A valine in the middle of a β-strand marked the centre of this site on the DNA polymerase III beta sliding clamp central domain-containing protein from Morganellaceae. A 72-residue minibinder laid its second and third helices against that strand and the surface around it.

Target sequence: MKLKIDKATLLAVMECMAVRDVRYYICGICFLPDGKVAGTDGHMLAYGEHDNQIDHEVILSVGKLPTKTFDHAVFDTDAGIVKLLTDEEMTVGVTLCGVIDGKHPDVTKVMKNARNTDEQLPSKIGLNAGYMAKLEKIAKYVNPKLPALQIQVKTACDAVICDIVNPHKTPVSVLIMPMRI

Starting binder: GIEELKRKLKERIREYLRMIDEDPELGVPEYRREHILYNLGIVDKLTEEQLKGFIEAYEELIEEAKRKQRER

Computed backbone of the complex, before any changes:
């Protein structure tokens, strides 16, 4: 099958997917039939949108991208390749993909549960600084001119949700598990 | 067979490498060149379907490069 994804969403979910994890089923990106696409390492999650019509989740490994100068990507799961294309449908790069046989975490449920807030806010929260650096990259992928974040904080022990909005692009949300200091 | 596809893909990759090395106005940066060399190095490990897909992709890259050269 062929799965299309825009540049900003692809880069965001790849930033958060696991690398060399024994949980092989998170060492890739996950396209969901509800129109969501995600990448996670179990501590940080990027959650975006796609317009492909699929009836089951598809987990894909992605090789190193040869360029960030492209507009969208097409995953060809039968050929095991990813083409990077311009808006004019010109191929500008190619890398490998593979179908990962496994069950991805239920990222839609995780995001839904994390957005359920109360009104009490902590005075401080503990966050991994490396995940904050990835968050900056993701924000710049989505809105390079104004990489702003809307951050929801519940308790010091609950997931932090970051919404990155560009009115001219599909939204991307990032979930970060806090550190208990 | 698969050995024919491997030979064909290597030829396409080498052709594209020559084009970008001989014509800097094609605008292919060094990090993309490094990735193309990596692709050349893994050809013998690819499946038949991956070989066909990579051949198609490199033929498209070559044709786009030729189009840019003709339009100058």
């Amino acid at each position: 099958m062929k799965l299309k994804i825009d540049k900003a969403t692809l880069l965001a979910v790849m930033e958060c997917m696991a690398v060399r994890d024994v949980r092989y089923y998170i060492c890739g990106i996950c396209f969901l039939p509800d129109g969501k696409v995600a990448g996670t390492d179990g501590h940080m999650l990027a959650y975006g949108e796609h317009d492909n019509q699929i009836d089951h989740e598809v987990i894909l490994s992605v090789g190193k991208l040869p360029t960030k100068t492209f507009d969208h990507a097409v995953f060809d799961t039968d050929a095991g390749i990813v083409k990077l294309l311009t808006d004019e449908e010109m191929t500008v790069g190619v890398t490998l993909c593979g179908v990962i046989d496994g069950k991805h975490p239920d990222v839609t449920k995780v995001m839904k549960n994390a957005r359920n807030t109360d009104e009490q806010l902590p005075s401080k929260i503990g966050l991994n600084a490396g995940y904050m650096a990835k968050l900056e990259k993701i924000a710049k992928y989505v809105n390079p001119k104004l990489p702003a974040l809307q951050i929801q904080v519940k308790t010091a022990c609950d997931a932090v949700i970051c919404d990155i909005v560009n009115p001219h692009k599909t939204p991307v949300s990032v979930l970060i598990m806090p550190m208990r200091i | 067979g698969i050995e024919e596809l491997k030979r064909k893909l290597k030829e396409r990759i080498r052709e594209y490498l020559r084009m970008i090395d001989e014509d800097p106005e094609l605008g292919v940066p060094e990090y993309r060149r490094e990735h193309i060399l990596y692709n050349l190095g893994i050809v013998d490990k690819l499946t038949e379907e991956q070989l066909k897909g990579f051949i198609e992709a490199y033929e498209e890259l070559i044709e786009e490069a030729k189009r840019k050269q003709r339009e100058r």

The valine, target V94, was flanked by target I81, V92 and L96, with the K64–T69 loop near the binder's helix 2. All structures and binding effects here were computed, and experiments might show something different.

## Mutant 1: R32W+F54N

Binder R32, on helix 2, lay against target P66 and T67 and hydrogen-bonded to the V92 backbone. Binder F54, on helix 3, covered target I81, V94, T95 and L96. Versus the parent, here the starting design, R32W+F54N was predicted to bind worse. It could not be placed reliably. Losing the arginine's hydrogen bond or putting an amide on a hydrophobic patch could each have been responsible.

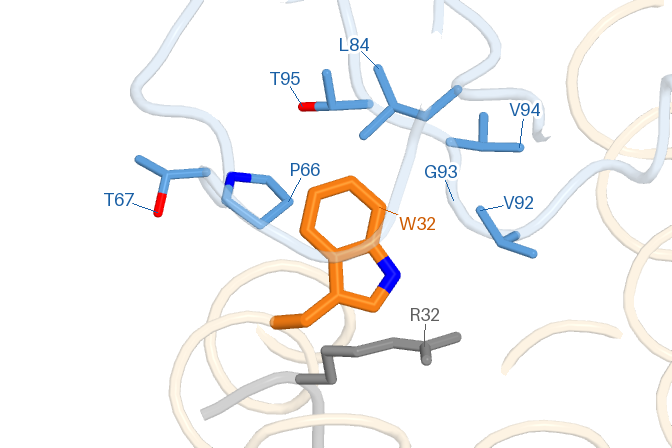
R32W near target P66, T67 and V92, with the old side chain gray, the new one orange and target residues blue. Here and below, any dashes link polar atoms that lie close in one sampled model; a bond that most other predictions lack is treated as absent in the text.

## Mutant 2: A57S

Binder A57, on helix 3, rested on target V94. The prediction for A57S was a setback. Its binding mode was uncertain, but a hydroxyl facing valine would probably shed water without finding a hydrogen-bond partner.

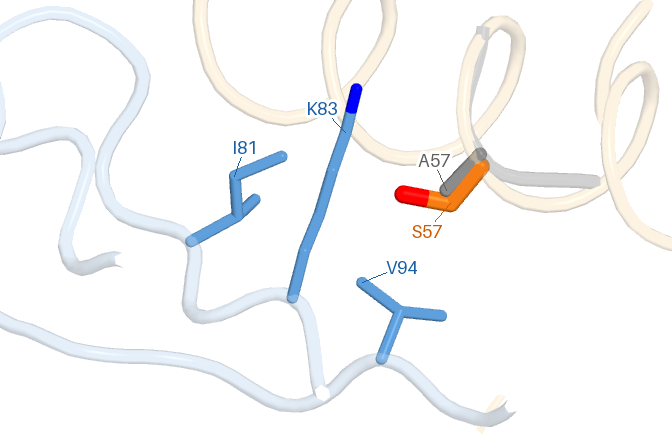
A57S, laid onto the parent's pose, beside target I81, K83 and V94.

## Mutant 3: E56D

Binder E56, on helix 3, formed a salt bridge with target K83. Following E56D, the modelled complex was about equally stable, and the parent stayed. The shorter aspartate held no lasting contact, suggesting that this bridge was dispensable.

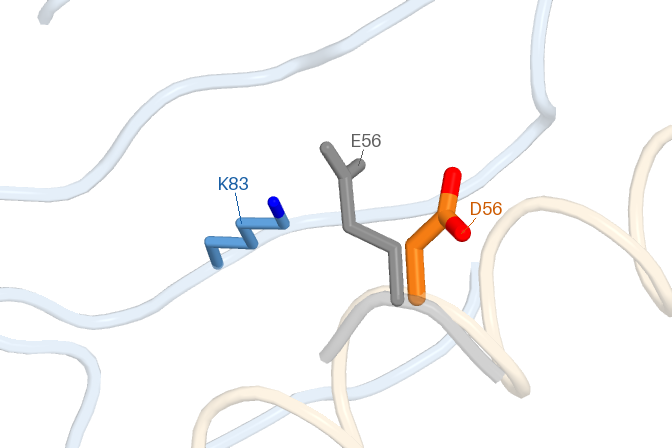
E56D beside target K83.

## Mutant 4: N39L+R67W

Binder N39, on helix 2, grazed target V94, while binder R67, on helix 3, just reached target M90. Versus the parent, N39L+R67W was predicted to bind about equally well and was not kept. The leucine found no regular partner. The tryptophan settled against M90 and binder L61 reached target T91, without net benefit.

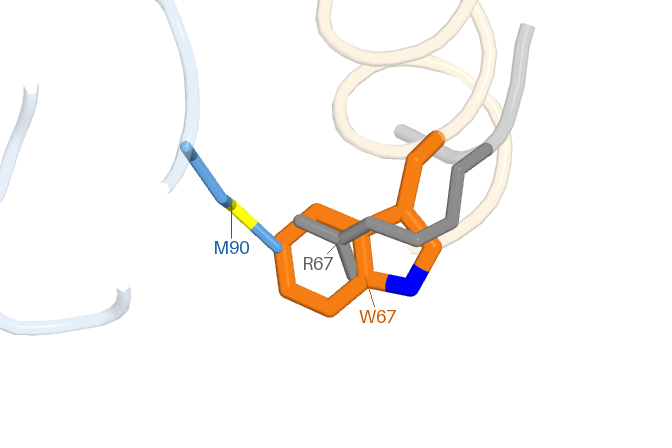
R67W beside target M90.

## Mutant 5: Y31R+L61M

Binder Y31, on helix 2, skimmed target P66, T67 and K68, and binder L61, on helix 3, sat against target V92. In sum, Y31R+L61M was a large predicted improvement and became the parent. The arginine only brushed target K64 and L65, while the methionine spanned T91 and V92. Its flexible chain may have fitted the strand better, although neither edit was tested alone.

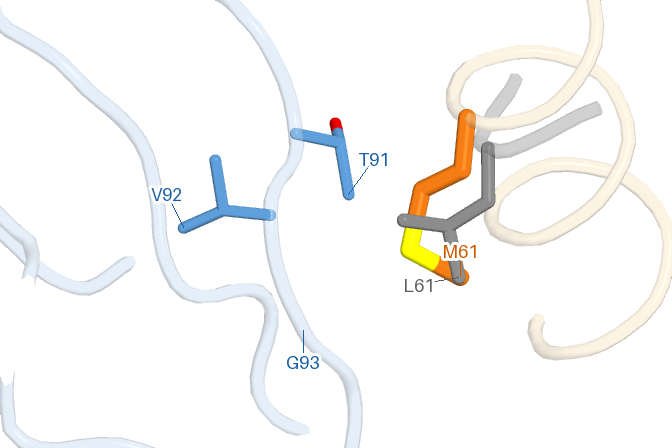
L61M beside target T91, V92 and G93.

## Mutant 6: E49N+M61G

On helix 3, binder E49 touched target A79, and binder M61 covered target T91 and V92. Following E49N+M61G, the complex was predicted to be far less stable. No dependable pose emerged. Glycine removes side-chain packing and tends to loosen helices, making it a plausible cause, but E49N may have contributed.

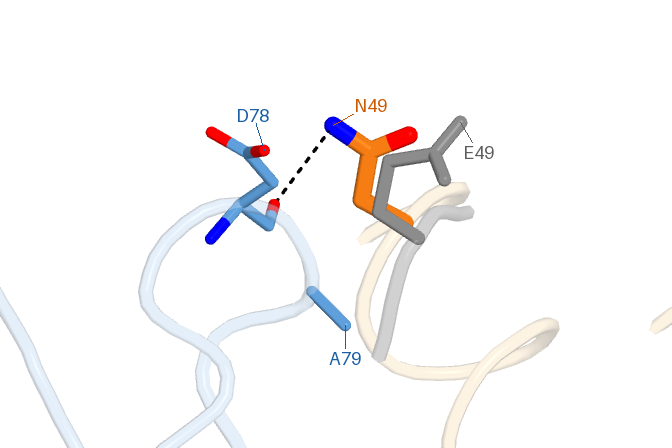
E49N beside target D78 and A79.

## Mutant 7: H35P+F54L

Binder H35, on helix 2, leaned on target K64 and P66, while binder F54 covered target I81 and V94 through L96. Versus the parent, H35P+F54L was expected to bind about as well and was not carried forward. Proline kept both loop contacts, and leucine lost only T95. Elsewhere, binder E34 gained a salt bridge to target K64, and binder I36 and E60 gained packing, while binder E49 and Q50 lost some. These shifts may have balanced out.

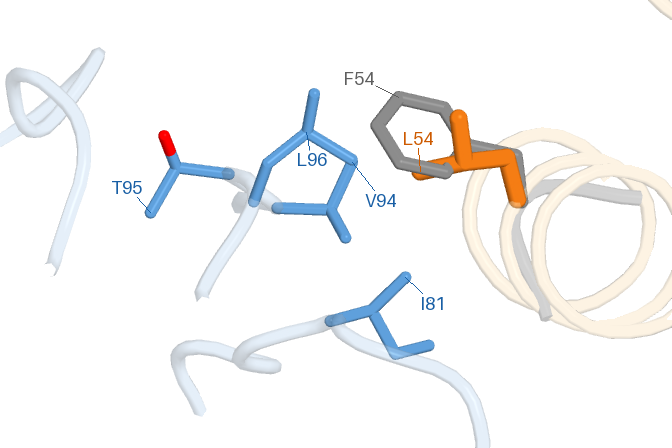
F54L beside target I81, V94, T95 and L96.

## Mutant 8: E56W

Binder E56 still paired with target K83. The computed result for E56W was a large setback. Tryptophan scarcely reached the lysine. Since aspartate had given up the same bridge harmlessly, the ring's bulk or hydrophobicity seemed the likelier problem, though the contacts did not show how.

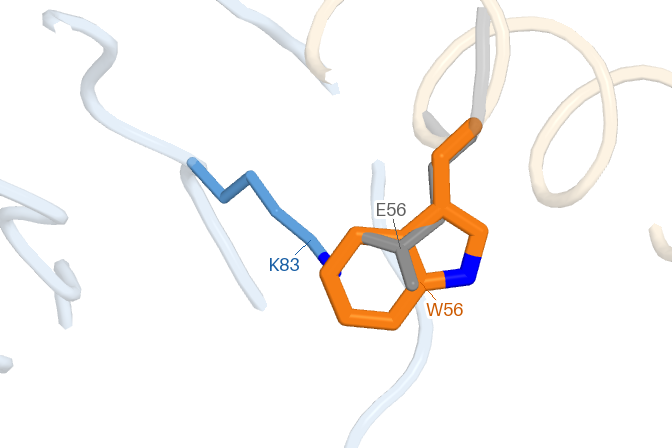
E56W beside target K83.

## Mutant 9: E60L+E64W

On helix 3, binder E60 made a salt bridge with target K83 and a hydrogen bond to T91, and binder E64 lay against target M90. Following E60L+E64W, the modelled complex was much less stable. The binder had no well-defined placement. Lost polar bonds or crowding near M90 could have explained this, and the two were not separated.

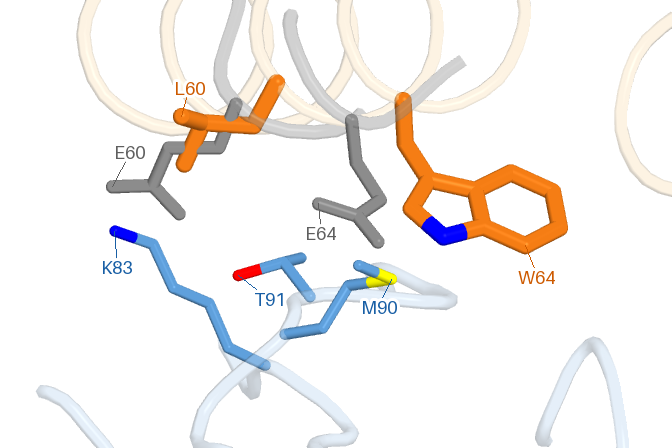
E60L+E64W beside target K83, M90 and T91.

## Mutant 10: E64D

This edit shortened binder E64, which touched target M90. Versus the parent, E64D was predicted to bind about equally well, so glutamate stayed. Aspartate still reached M90, and binder R32 picked up a hydrogen bond to the target V92 backbone. Either acid apparently suited this position.

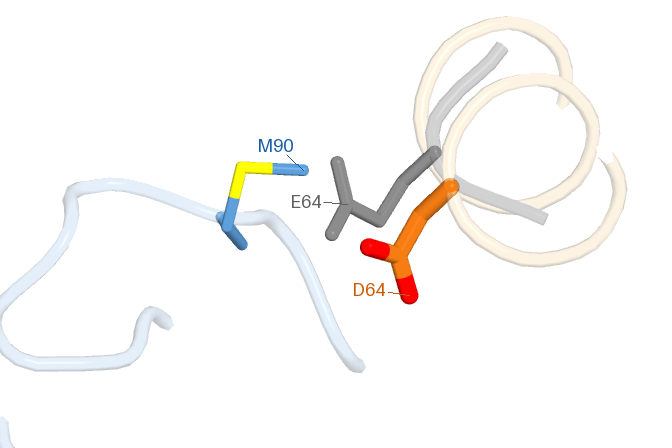
E64D beside target M90.

## Mutant 11: H35Q

The ring of binder H35 rested against target K64 and P66. H35Q amounted to a predicted setback. Glutamine kept P66 but lost K64, suggesting that a flexible amide fitted this loop less well than a ring.

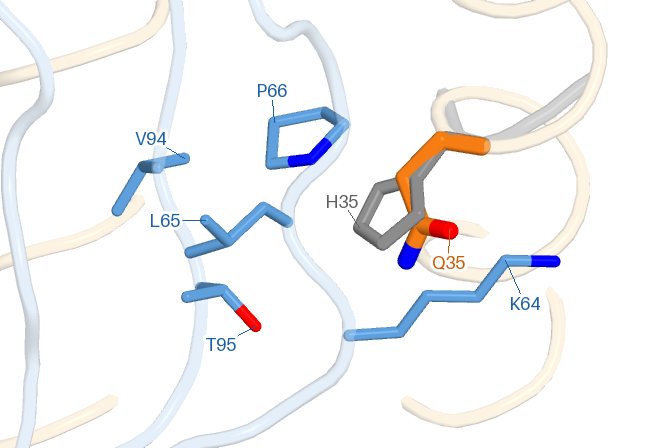
H35Q beside target K64, L65 and P66.

## Mutant 12: H35Y

Binder H35, with the same contacts to target K64 and P66, was next changed to tyrosine. Following H35Y, the complex was predicted to be more stable, and this mutant became the parent. Tyrosine retained both contacts and added hydrogen bonds to the target's K64 backbone and T95. Its hydroxyl-tipped ring probably helped by linking loop and strand.

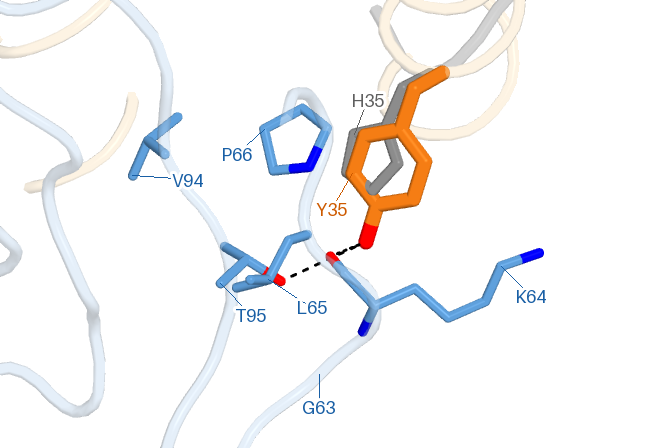
H35Y beside target K64, P66 and T95.

## Mutant 13: F54L

Binder F54 covered target I81, V94, T95 and L96 in the new parent too. Versus that parent, F54L was predicted to bind far worse. Leucine reached only I81 and V94. Binder L46 lost target L96, binder Q50 lost a backbone hydrogen bond with target A79, and binder Y35 shifted its packing from target K64 to T95. The smaller side chain probably underfilled the patch, a cost that the rearrangements accompanying H35P may have offset in mutant 7.

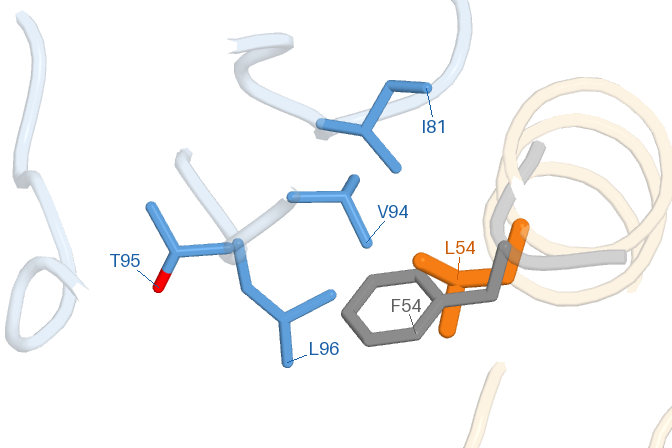
F54L beside target I81, V94, T95 and L96.

## Mutant 14: R31D+Y35H

Binder R31 had no persistent partner, while binder Y35 engaged target K64, P66 and T95. Overall, R31D+Y35H was a predicted improvement and became the parent.

Aspartate hydrogen-bonded to the target K68 backbone and touched T69. Histidine bonded to the target K64 backbone and lay along K64, L65 and P66. Binder P29 and R32 also engaged target T69, although R32 left target T67 and binder L46 left target L96. This design differed from the lower-ranked mutant 5 only by R31D, which pointed to the aspartate. A short acid plausibly suited a lysine-bearing loop better than arginine did.

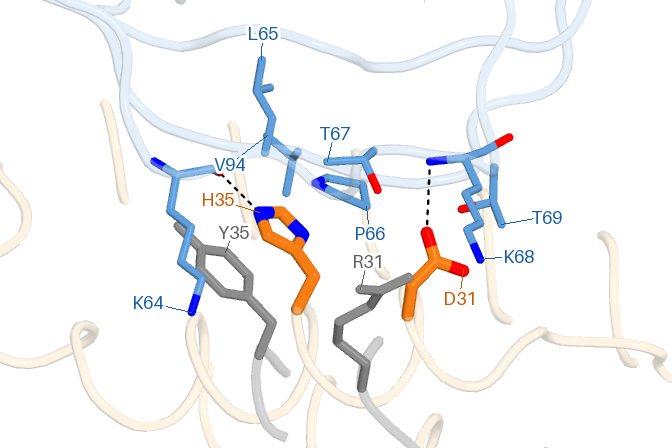
R31D+Y35H along target K64 through T69.

## Mutant 15: D31S+E60W

Binder D31 held the target K68 backbone and T69, and binder E60 bonded to target K83 and T91. Following D31S+E60W, the computed stability was about the same, and the parent stayed. Serine only skimmed the loop, while tryptophan lay on target M90 and T91. Binder R32 lost a hydrogen bond to target T69, and binder E56 lost its salt bridge. The new nonpolar packing may have compensated.

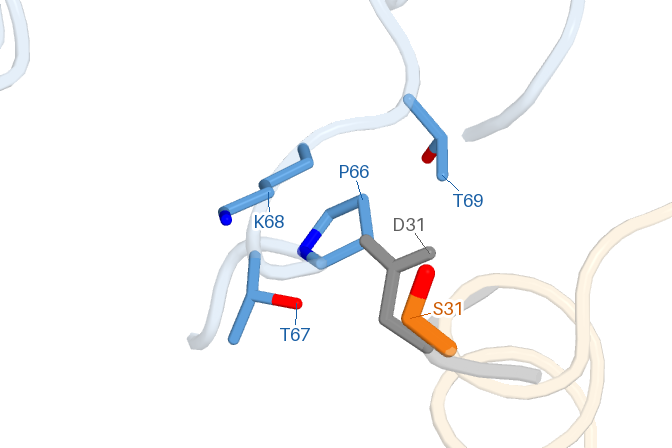
D31S beside target P66, T67, K68 and T69.

## Mutant 16: P29D+M61Q

Binder P29, in a loop, touched target T69, and binder M61 stretched across target T91, V92 and G93. P29D+M61Q came out as a neutral change in predicted binding and was not kept. Aspartate made only glancing contact, while glutamine retained T91 and V92, perhaps because it resembles methionine in length. Binder D31 and R32 traded contacts with target T69 for backbone hydrogen bonds to T67 and V92, respectively.

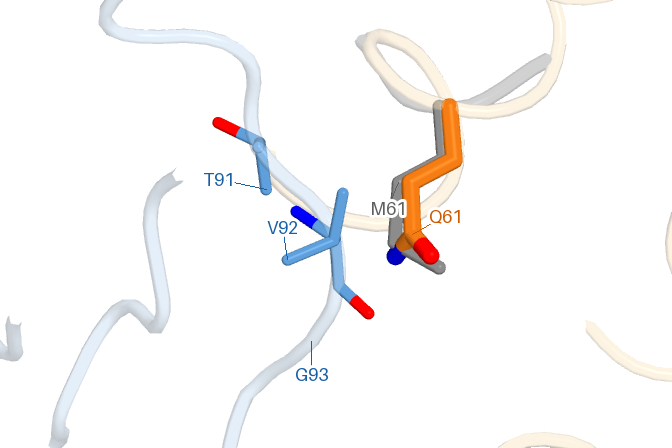
M61Q beside target T91, V92 and G93.

## Mutant 17: H35R+Y38W

Binder H35 lay along target K64 through P66 and bonded to the K64 backbone. Binder Y38, a turn further along helix 2, also touched that lysine. Versus the parent, H35R+Y38W was predicted to bind far worse. Tryptophan kept its contact, but arginine, though still on P66, brought a positive charge close to K64. Binder P29 and D31 lost their hold on the target loop. Repulsion was a likely cause, although a cost from Y38W could not be excluded.

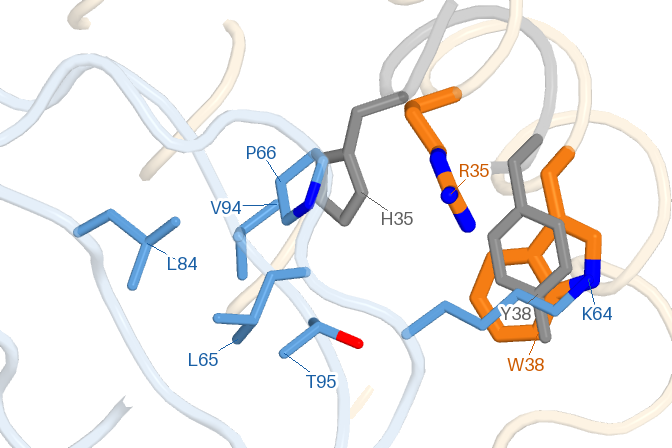
H35R+Y38W beside target K64, L65 and P66.

## What the predictions favored

The best design was mutant 14, which differed from the start by Y31D+L61M and was predicted to bind far better, with a confidently modelled interface.

Final binder: GIEELKRKLKERIREYLRMIDEDPELGVPEDRREHILYNLGIVDKLTEEQLKGFIEAYEEMIEEAKRKQRER

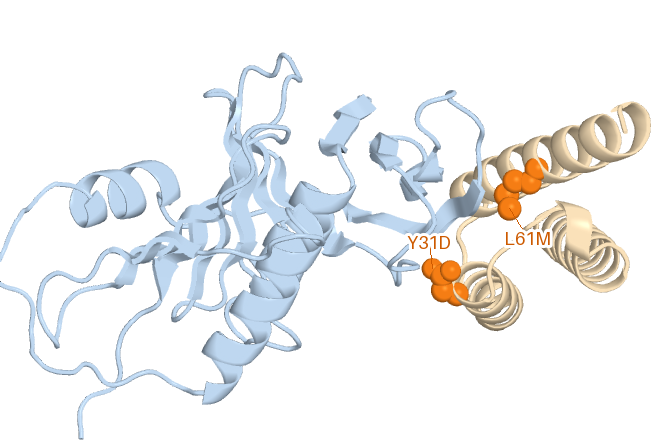
The final complex, with the target pale blue, the binder pale orange and the side chains that differ from the start as orange spheres.

The predictions favored nonpolar cover for target V94, supplied by binder F54, A57 and Y58. Phenylalanine at 54 also reached target I81, T95 and L96, and alanine was preferred to serine at 57. Binder position 61 suited a long, flexible side chain along target T91 through G93, with methionine in the best design and glutamine tolerated in a paired edit.

At the target's K64–T69 loop, they favored a short acid at binder 31 and a hydrogen-bonding ring at 35, supported by binder R32. Tyrosine beat histidine at 35 alongside R31 but was never tried with D31. The binder's acids near target K83 and M90 allowed some latitude: 56 and 64 accepted aspartate, and 60 accepted tryptophan together with D31S.

The single edits to avoid, by these predictions, were A57S, E56W, H35Q and F54L, the last tolerated only alongside H35P. Paired edits gave less certain warnings against positive charge at binder 35, glycine at 61, and the combinations R32W+F54N and E60L+E64W.